The target was an integrase from Virgibacillus, possibly a single domain of it: MYIEKTKSKGVYYLYLRKYDGRIRYGTKKRTLYAFGRLEKARNNLIEWKNDISKLPEDLKKHGCTRDDLEKWISQTHSKPAGFQNNPLVHM

The starting antibody Fv, numbered sequentially along each chain, was: VH: EVQLVESGGGLIQPGGSLRLSCSASEFTVSDYYMTWVRQAPGKGLEWVSIILNTGLINYADSVKGRFSISRDDSRNTLYLQMNSLRAEDTAVYYCARLLLEETDDTSTEGLDIWGQGTMVTVSS VL: QSALTQPPSASGSPGQSVTISCTGTRSNNLDGGYVSWYQQHPGKAPKLIISEDDNRPSGVPARFSGSKSGNRASLTVSGLQTEDEADYYCSSVDLVRILIVFGTGTKVTVL

Folding the sequences together gives this model.
């Protein structure tokens, strides 16, 4: 389970995703939670990390921990995965 | 123009109290993360406190329990209440806006707007 | 809170380049986060000149550039001009601990 920043019409959105286990038939990402716009999502993650009683039930059901929230907060304020044009990827 | 203006600095004796104000023009303080940063004479920048747009607050260890950050949305003003002042609190105090903006073509993280500063001197 | 480490001074003649380092500490590691840079002239407020390691805000001259690799960030001032004589600070924001850390500062002198 991982977070993903997705762009739509110039605005970034944050999702909690999981890879489908059926790799040989094509891999589809499954959305476990939609956090909304990046700025609101970041503020919510910070709030929930500081008051775990506010964690949404849908995230509790997926086993979201305080350590997950800390990791996800850090990931919302680092270079996005969309930097795949980075020349460090050698084939 | 987008501006921050600090006021309320002055000379105070050790153990005294002082309240700094920071008035914002052309943006709403409660929409942003707002900070206080201080600079002792001839020294570097030191972060003092932050208030998030959600109202969550934190302080540098050196001022916890003595300083209190707040804002008044009706006056669009940030405050720093400073109690139990010590000589080491002598500094210019700046308020600053922390911008955390990510869009398609622009991305900014930093203290993008600063006031001119207000001097606090703690001396016998 | 430990400050980020910077050299206390740097100097160059007009037209030369000056590079300032900024190194994270154990508690304030720069790897996996963003670094911003501030210029401060005497008696003035700091000004943001680099955001997000290498982004130059509108109105900042192109001779200012930033980079970061691992736990070390750098600010380079190329084509050095007299008005570049100032103090320079790096900074990092930690949204997990909800705090901001500054570097120790570097005084740049134009010879």
């Amino acid at each position: 389970m991982y977070i993903e920043k997705t762009k739509s019409k110039g605005v970034y959105y944050l999702y909690l995703r999981k890879y489908d286990g059926r790799i040989r038939y094509g891999t589809k990402k499954r959305t476990l939670y939609a956090f909304g716009r990046l700025e609101k999502a970041r503020n919510n993650l910070i709030e929930w990390k500081n008051d775990i009683s506010k964690l949404p039930e849908d995230l509790k059901k997926h086993g979201c921990t305080r350590d997950d929230l800390e990791k996800w907060i850090s990931q919302t304020h680092s270079k996005p995965a969309g930097f795949q044009n980075n020349p460090l990827v050698h084939m | 123009e987008v501006q921050l203006v600090e006021s309320g600095g002055g000379l105070i004796q050790p153990g005294g109290s002082l309240r700094l104000s920071c008035s914002a023009s052309e943006f709403t303080v409660s929409d942003y993360y707002m900070t206080w940063v201080r600079q002792a004479p001839g020294k570097g920048l030191e972060w003092v406190s932050i208030i998030l747009n959600t109202g969550l607050i934190n302080y540098a260890d050196s001022v916890k329990g003595r300083f209190s950050i707040s804002r008044d949305d009706s006056r669009n003003t940030l405050y720093l209440q400073m109690n139990s002042l010590r000589a080491e609190d002598t500094a210019v105090y700046y308020c600053a806006r922390l911008l955390l903006e990510e869009t398609d073509d622009t991305s900014t993280e930093g203290l993008d707007i600063w006031g001119q500063g207000t001097m606090v001197t703690v001396s016998s | 809170q430990s400050a980020l480490t910077q050299p206390p001074s740097a100097s160059g003649s007009p037209g030369q380049s000056v590079t300032i380092s900024c190194t994270g500490t154990r508690s304030n590691n720069l790897d996996g986060g963003y670094v911003s840079w501030y210029q401060q002239h005497p008696g003035k407020a700091p000004k943001l000149i680099i955001s997000e390691d290498d982004n130059r805000p509108s109105g900042v001259p192109a001779r200012f550039s930033g980079s970061k690799s691992g736990n070390r960030a750098s600010l380079t001032v190329s084509g050095l001009q007299t008005e570049d004589e100032a103090d320079y600070y790096c900074s990092s924001v930690d949204l997990v601990r909800i705090l901001i850390v500054f570097g120790t500062g570097t005084k740049v002198t134009v010879l």

All structures and outcomes described here were computed, and none was tested by experiment.

## Candidate 1

With heavy-chain Tyr33 mutated to Arg and Thr103 to Lys, binding was predicted to be looser than in the parent sequence. Arg33 kept the hydrogen bond to target Asn43 and added a salt bridge to Glu39, while Lys103 made little contact. However, heavy-chain Asn53 lost its bond to target Asn43, and heavy-chain Leu52 left target Ile46, possibly outweighing the gains.

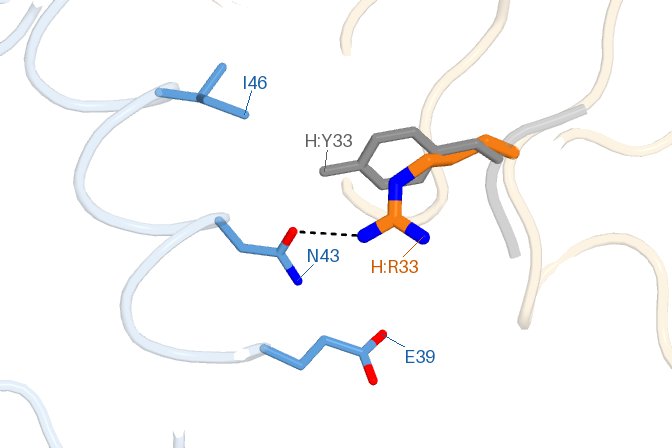
Heavy-chain Tyr33 (gray) to Arg (orange), with target Glu39, Asn43 and Ile46 (blue). Here and below, any dashes link polar atoms that lie close in one sampled model; a bond that most other predictions lack is treated as absent in the text.

## Candidate 2

Heavy-chain Glu101 to Ile and Glu102 to Gly, both in CDR-H3, seemed to enhance predicted affinity. Position 101, previously without steady contact, hydrogen-bonded through its backbone to target Arg42. Gly102 gave up salt bridges to target Lys5 and Arg42, but glycine's flexibility may have helped the loop settle. This became the parent sequence.

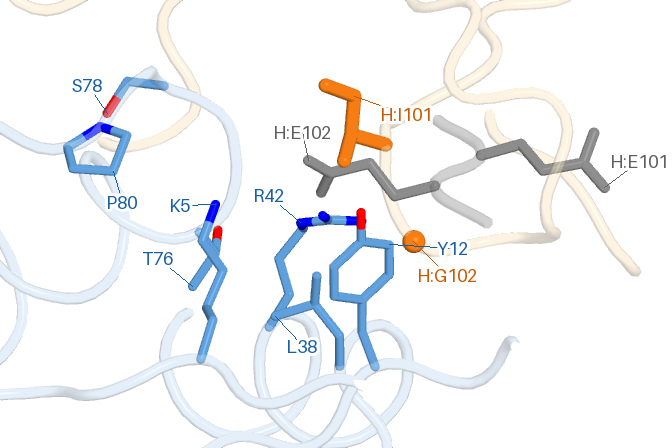
Heavy-chain Glu101 to Ile and Glu102 to Gly, with target Lys5, Leu38 and Arg42.

## Candidate 3

For heavy-chain Leu52 to Gly and Thr103 to Ile, with light-chain Ile98 to Val, binding was expected to fall sharply. Glycine had no side chain to replace the leucine's packing on target Ile46. Although Ile103 packed on target Glu39, the antibody shifted and heavy-chain Leu100 left target Arg42. Val98, like its predecessor, made only glancing contact.

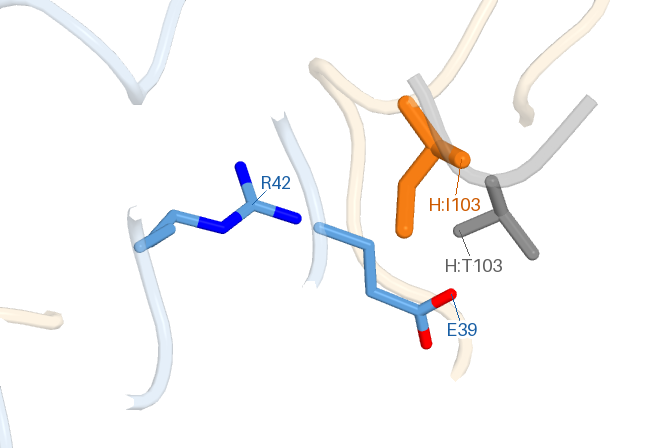
Heavy-chain Thr103 to Ile, with target Glu39 and Arg42.

## Candidate 4

Heavy-chain Leu56 to His and light-chain Val96 to Ile gave a predicted binder looser than the parent sequence. Ile96 retained the backbone bond to target Lys49 and the packing on Glu70 and Ile73. His56 lost only a faint contact with target Ile46, so the contacts offered no clear explanation.

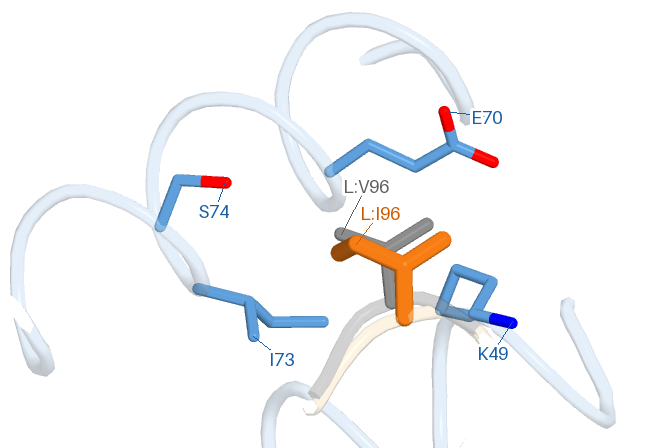
Light-chain Val96 to Ile, with target Lys49, Glu70 and Ile73.

## Candidate 5

Heavy-chain Gly102 to Leu and Glu109 to Ile appeared to diminish modelled affinity greatly. Both new side chains packed on target His77, replacing a hydrogen bond from Glu109. The antibody shifted, and heavy-chain Ile101 lost its backbone bond to target Arg42, suggesting that the added bulk displaced the loop.

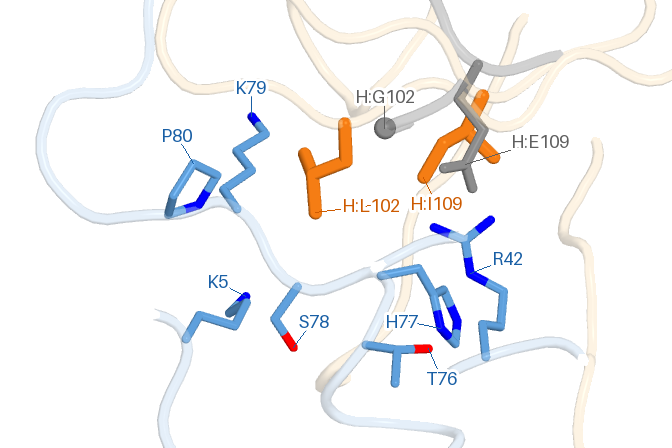
Heavy-chain Gly102 to Leu and Glu109 to Ile, with the old binder laid onto the new pose beside target Arg42, His77 and Pro80.

## Candidate 6

For heavy-chain Asp105 to Thr and light-chain Tyr34 to Trp, binding was expected to hold roughly steady. Trp34, in CDR-L1, covered target His77, Ser78 and Lys79 as tyrosine had, so the larger ring apparently added little. Thr105 firmed up a faint contact with target Gly10. The parent sequence was retained.

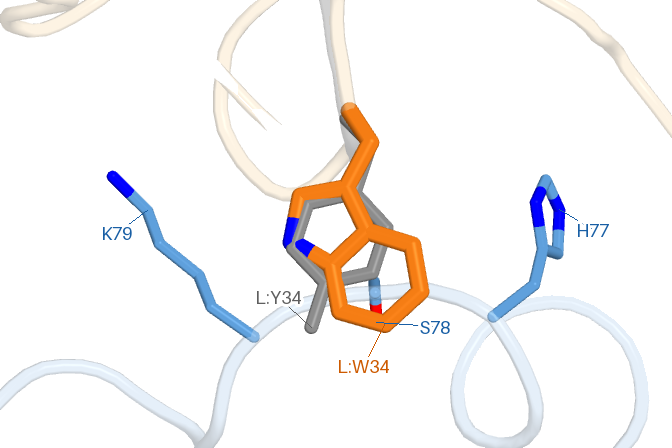
Light-chain Tyr34 to Trp, with target His77, Ser78 and Lys79.

## Candidate 7

Light-chain Gly33 to Arg and Tyr34 to His left predicted binding about on par with the parent sequence, which was kept. Arg33 found no lasting partner. His34 preserved the packing on target His77, Ser78 and Lys79 and hydrogen-bonded to the Lys79 backbone, suggesting that a smaller ring also fitted this loop.

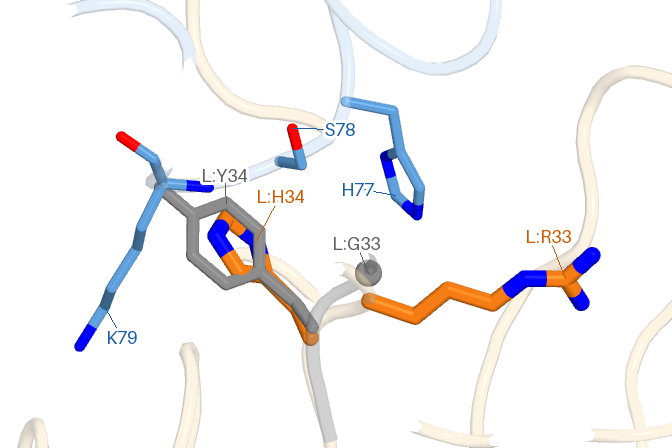
Light-chain Gly33 to Arg and Tyr34 to His, with target His77, Ser78 and Lys79.

## Candidate 8

Light-chain Val93 to Tyr and Val96 to Ile, in CDR-L3, seemed to diminish predicted affinity severely. Despite its size, Tyr93 only grazed target His77, as valine had, and Ile96 preserved the existing contacts. These contacts did not explain the decline, although Ile96 had now appeared in two unfavorable candidates.

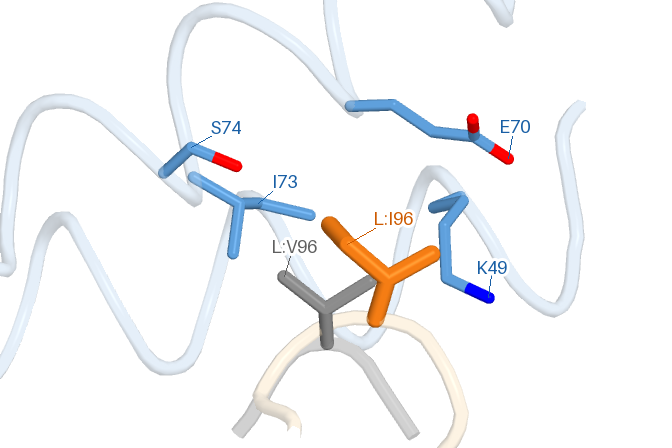
Light-chain Val96 to Ile, with target Lys49, Glu70 and Ile73.

## Candidate 9

For heavy-chain Ile57 to Thr and Gly102 to Glu, binding was expected to fall. Neither residue at 57 made steady contact. The restored Glu102 did not recover its earlier salt bridges and instead lay against target Glu39. Repulsion between these acids plausibly outweighed a regained salt bridge from heavy-chain Asp104 to target Lys7.

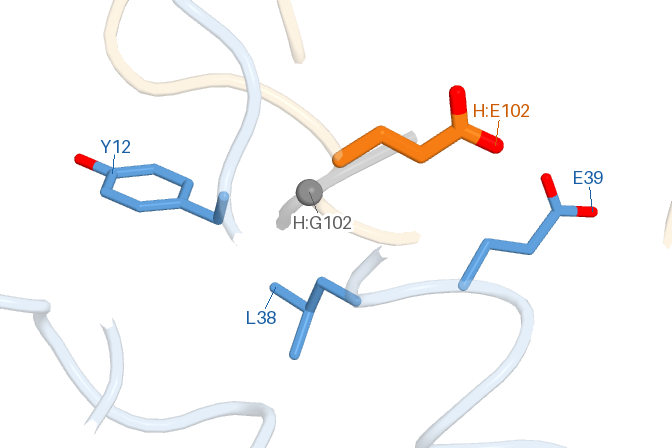
Heavy-chain Gly102 to Glu, with target Tyr12, Leu38 and Glu39.

## Candidate 10

With heavy-chain Asn53 to Asp and light-chain Tyr34 to Ser, predicted binding was far looser than in the parent sequence. No reliable placement of the antibody emerged. Asn53 had hydrogen-bonded to target Glu39 and Asn43, and aspartate would lack its donor group and repel Glu39. Serine would cover little of the target loop. Either mutation could have been responsible.

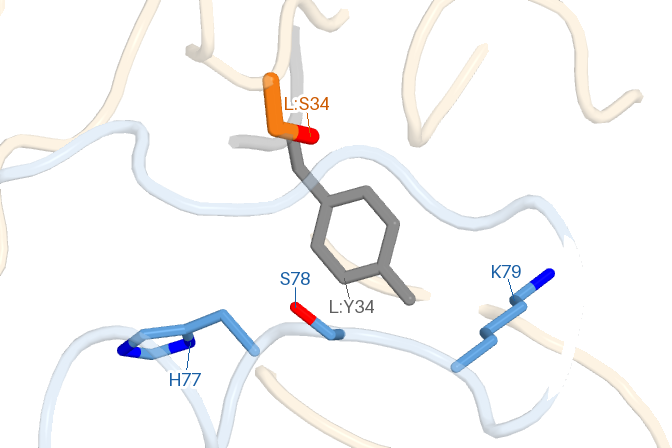
Light-chain Tyr34 to Ser, with target His77, Ser78 and Lys79.

## Candidate 11

Heavy-chain Thr103 to Arg and light-chain Tyr34 to His seemed to leave modelled affinity essentially intact. Arg103 turned a faint contact with target Glu39 into a salt bridge, and His34 again covered the target's His77 loop. Exposed salt bridges often barely repay the cost of displacing water, which may have applied here. The parent sequence stayed.

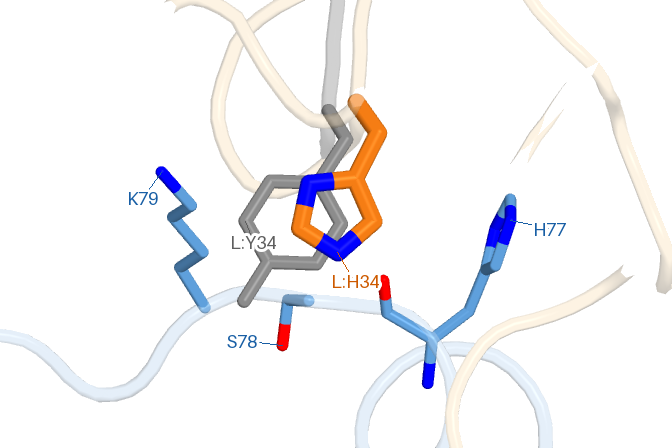
Light-chain Tyr34 to His, with target His77, Ser78 and Lys79.

## Candidate 12

For heavy-chain Leu52 to Phe and light-chain Leu95 to Ile, binding was expected to fall steeply. Phe52 still packed on target Ile46, and Ile95 added target Ile73 to its contacts with Arg42 and His77. Yet heavy-chain Leu100 left target Arg42, and light-chain Asp54 lost its salt bridge to target Lys79. The altered shapes may have unseated these other contacts.

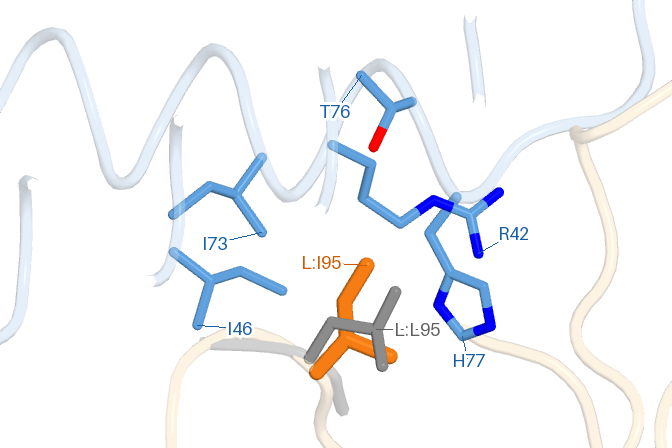
Light-chain Leu95 to Ile, with target Arg42, Ile73 and His77.

## Candidate 13

Heavy-chain Asn53 to Val, Thr103 to Pro and Asp105 to Trp gave a predicted binder much looser than the parent sequence. The antibody's position was uncertain, so new contacts could not be assigned. Valine could not reproduce the side-chain bonds of Asn53 to target Glu39 and Asn43. The other two mutations replaced peripheral residues but might have distorted CDR-H3.

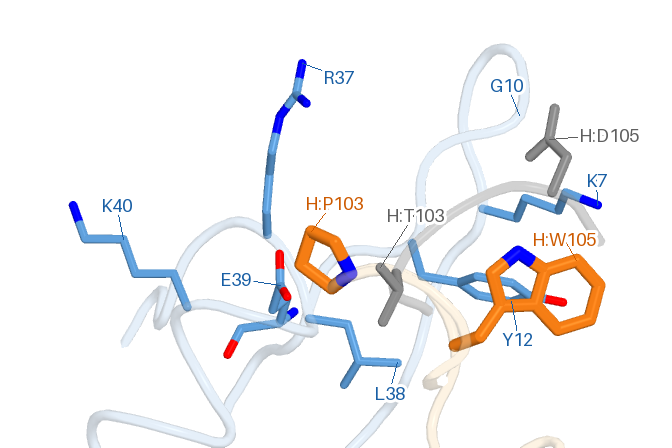
Heavy-chain Thr103 to Pro and Asp105 to Trp, laid onto the earlier design's pose beside target Lys7, Gly10 and Glu39.

## Candidate 14

Heavy-chain Asp105 to Leu and light-chain Asp53 to Asn appeared to diminish predicted affinity. The aspartates had lightly brushed target Lys7 and Lys79, respectively, and both contacts disappeared. Removing two negative charges near lysines may have weakened a longer-range attraction.

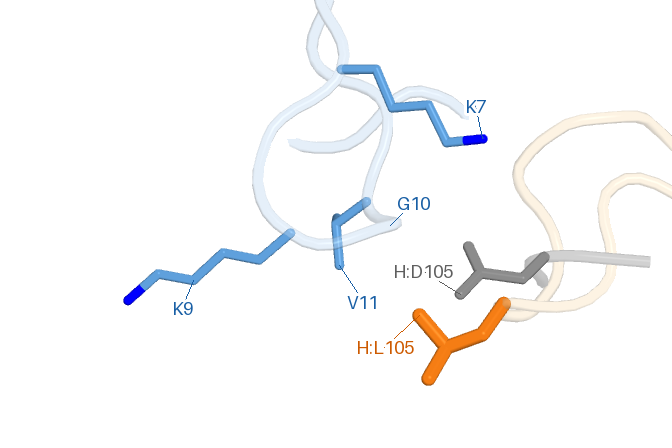
Heavy-chain Asp105 to Leu, with target Lys7, Gly10 and Val11.

## Candidate 15

For light-chain Tyr34 to Leu and Val93 to Ile, binding was expected to rise. Leu34 packed on target His77 alone, while the slightly longer Ile93 turned a glancing contact with His77 into packing. Two aliphatic side chains may have fitted the histidine ring more snugly. This became the parent sequence.

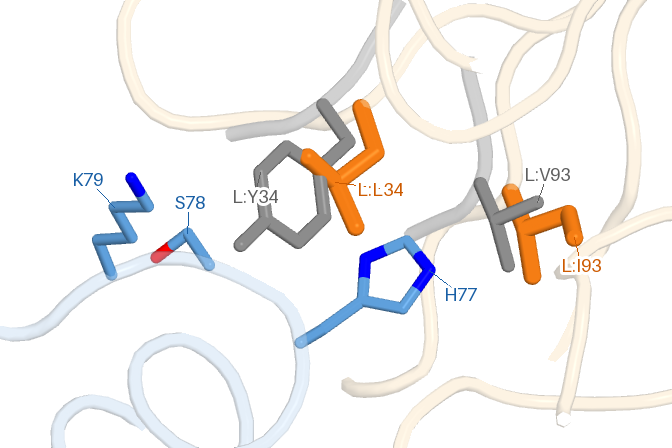
Light-chain Tyr34 to Leu and Val93 to Ile, with target His77, Ser78 and Lys79.

## Candidate 16

With heavy-chain Thr108 to Asn and Glu109 to Pro, and light-chain Gly33 to Val, predicted binding was tighter than in the parent sequence. Asn108 and Val33 made no steady contact, and Pro109 surrendered the glutamate's hydrogen bond to target His77. Instead, heavy-chain Leu100 packed on that histidine, while Ile101 bonded to it through its backbone and packed on target Ser78. Proline may have reshaped CDR-H3 favorably, offsetting a few lost contacts, including that of light-chain Ile93. All three mutations were kept.

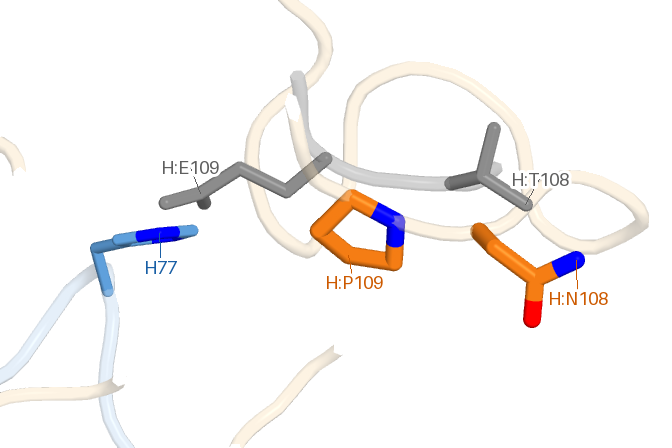
Heavy-chain Thr108 to Asn and Glu109 to Pro, with target His77.

## The resulting design

Candidate 16 was the best overall, with a confidently modelled interface and far stronger predicted binding than the starting antibody. It combined the mutations of candidates 2, 15 and 16: VH: EVQLVESGGGLIQPGGSLRLSCSASEFTVSDYYMTWVRQAPGKGLEWVSIILNTGLINYADSVKGRFSISRDDSRNTLYLQMNSLRAEDTAVYYCARLLLIGTDDTSNPGLDIWGQGTMVTVSS VL: QSALTQPPSASGSPGQSVTISCTGTRSNNLDGVLVSWYQQHPGKAPKLIISEDDNRPSGVPARFSGSKSGNRASLTVSGLQTEDEADYYCSSIDLVRILIVFGTGTKVTVL

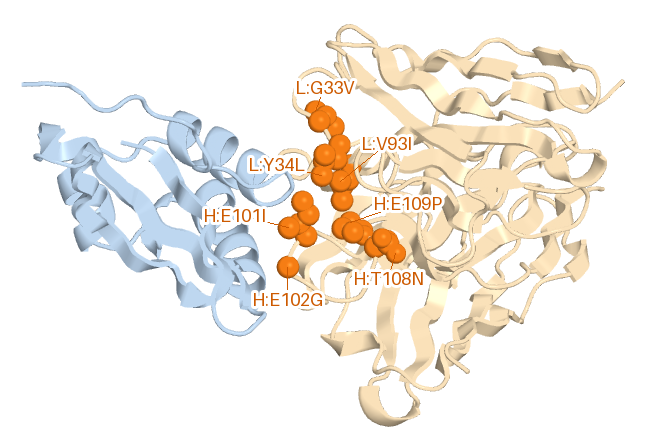
The final complex, with the target pale blue, the binder pale orange and the mutated side chains as orange spheres.

## What the predictions favored

Because mutations were always combined, preferences at single positions remained inferences. The predictions favored aliphatic packing around target His77, supplied by heavy-chain Leu100 and Ile101 and light-chain Leu34 and Leu95. Leu34 ultimately covered target Ser78 and Lys79 too, and aromatic rings were tolerated in its place. The Ile101 backbone bonded to target Arg42 and His77, next to a small, flexible Gly102.

Target Asn43 favored neutral polar partners, namely heavy-chain Tyr33, Asn53 and Thr54. Target Lys79 paired with an acid, light-chain Asp54. Compact light-chain Val96 packed on target Glu70 and Ile73 and bonded through its backbone to Lys49.

The predictions argued against acids beside target Glu39, bulk at heavy-chain 102, and replacing heavy-chain Leu52 or Asn53 or light-chain Leu95 or Val96. New salt bridges at the edge brought no evident benefit, and added contacts were best avoided when they unseated those at target Arg42, Asn43 or Lys79.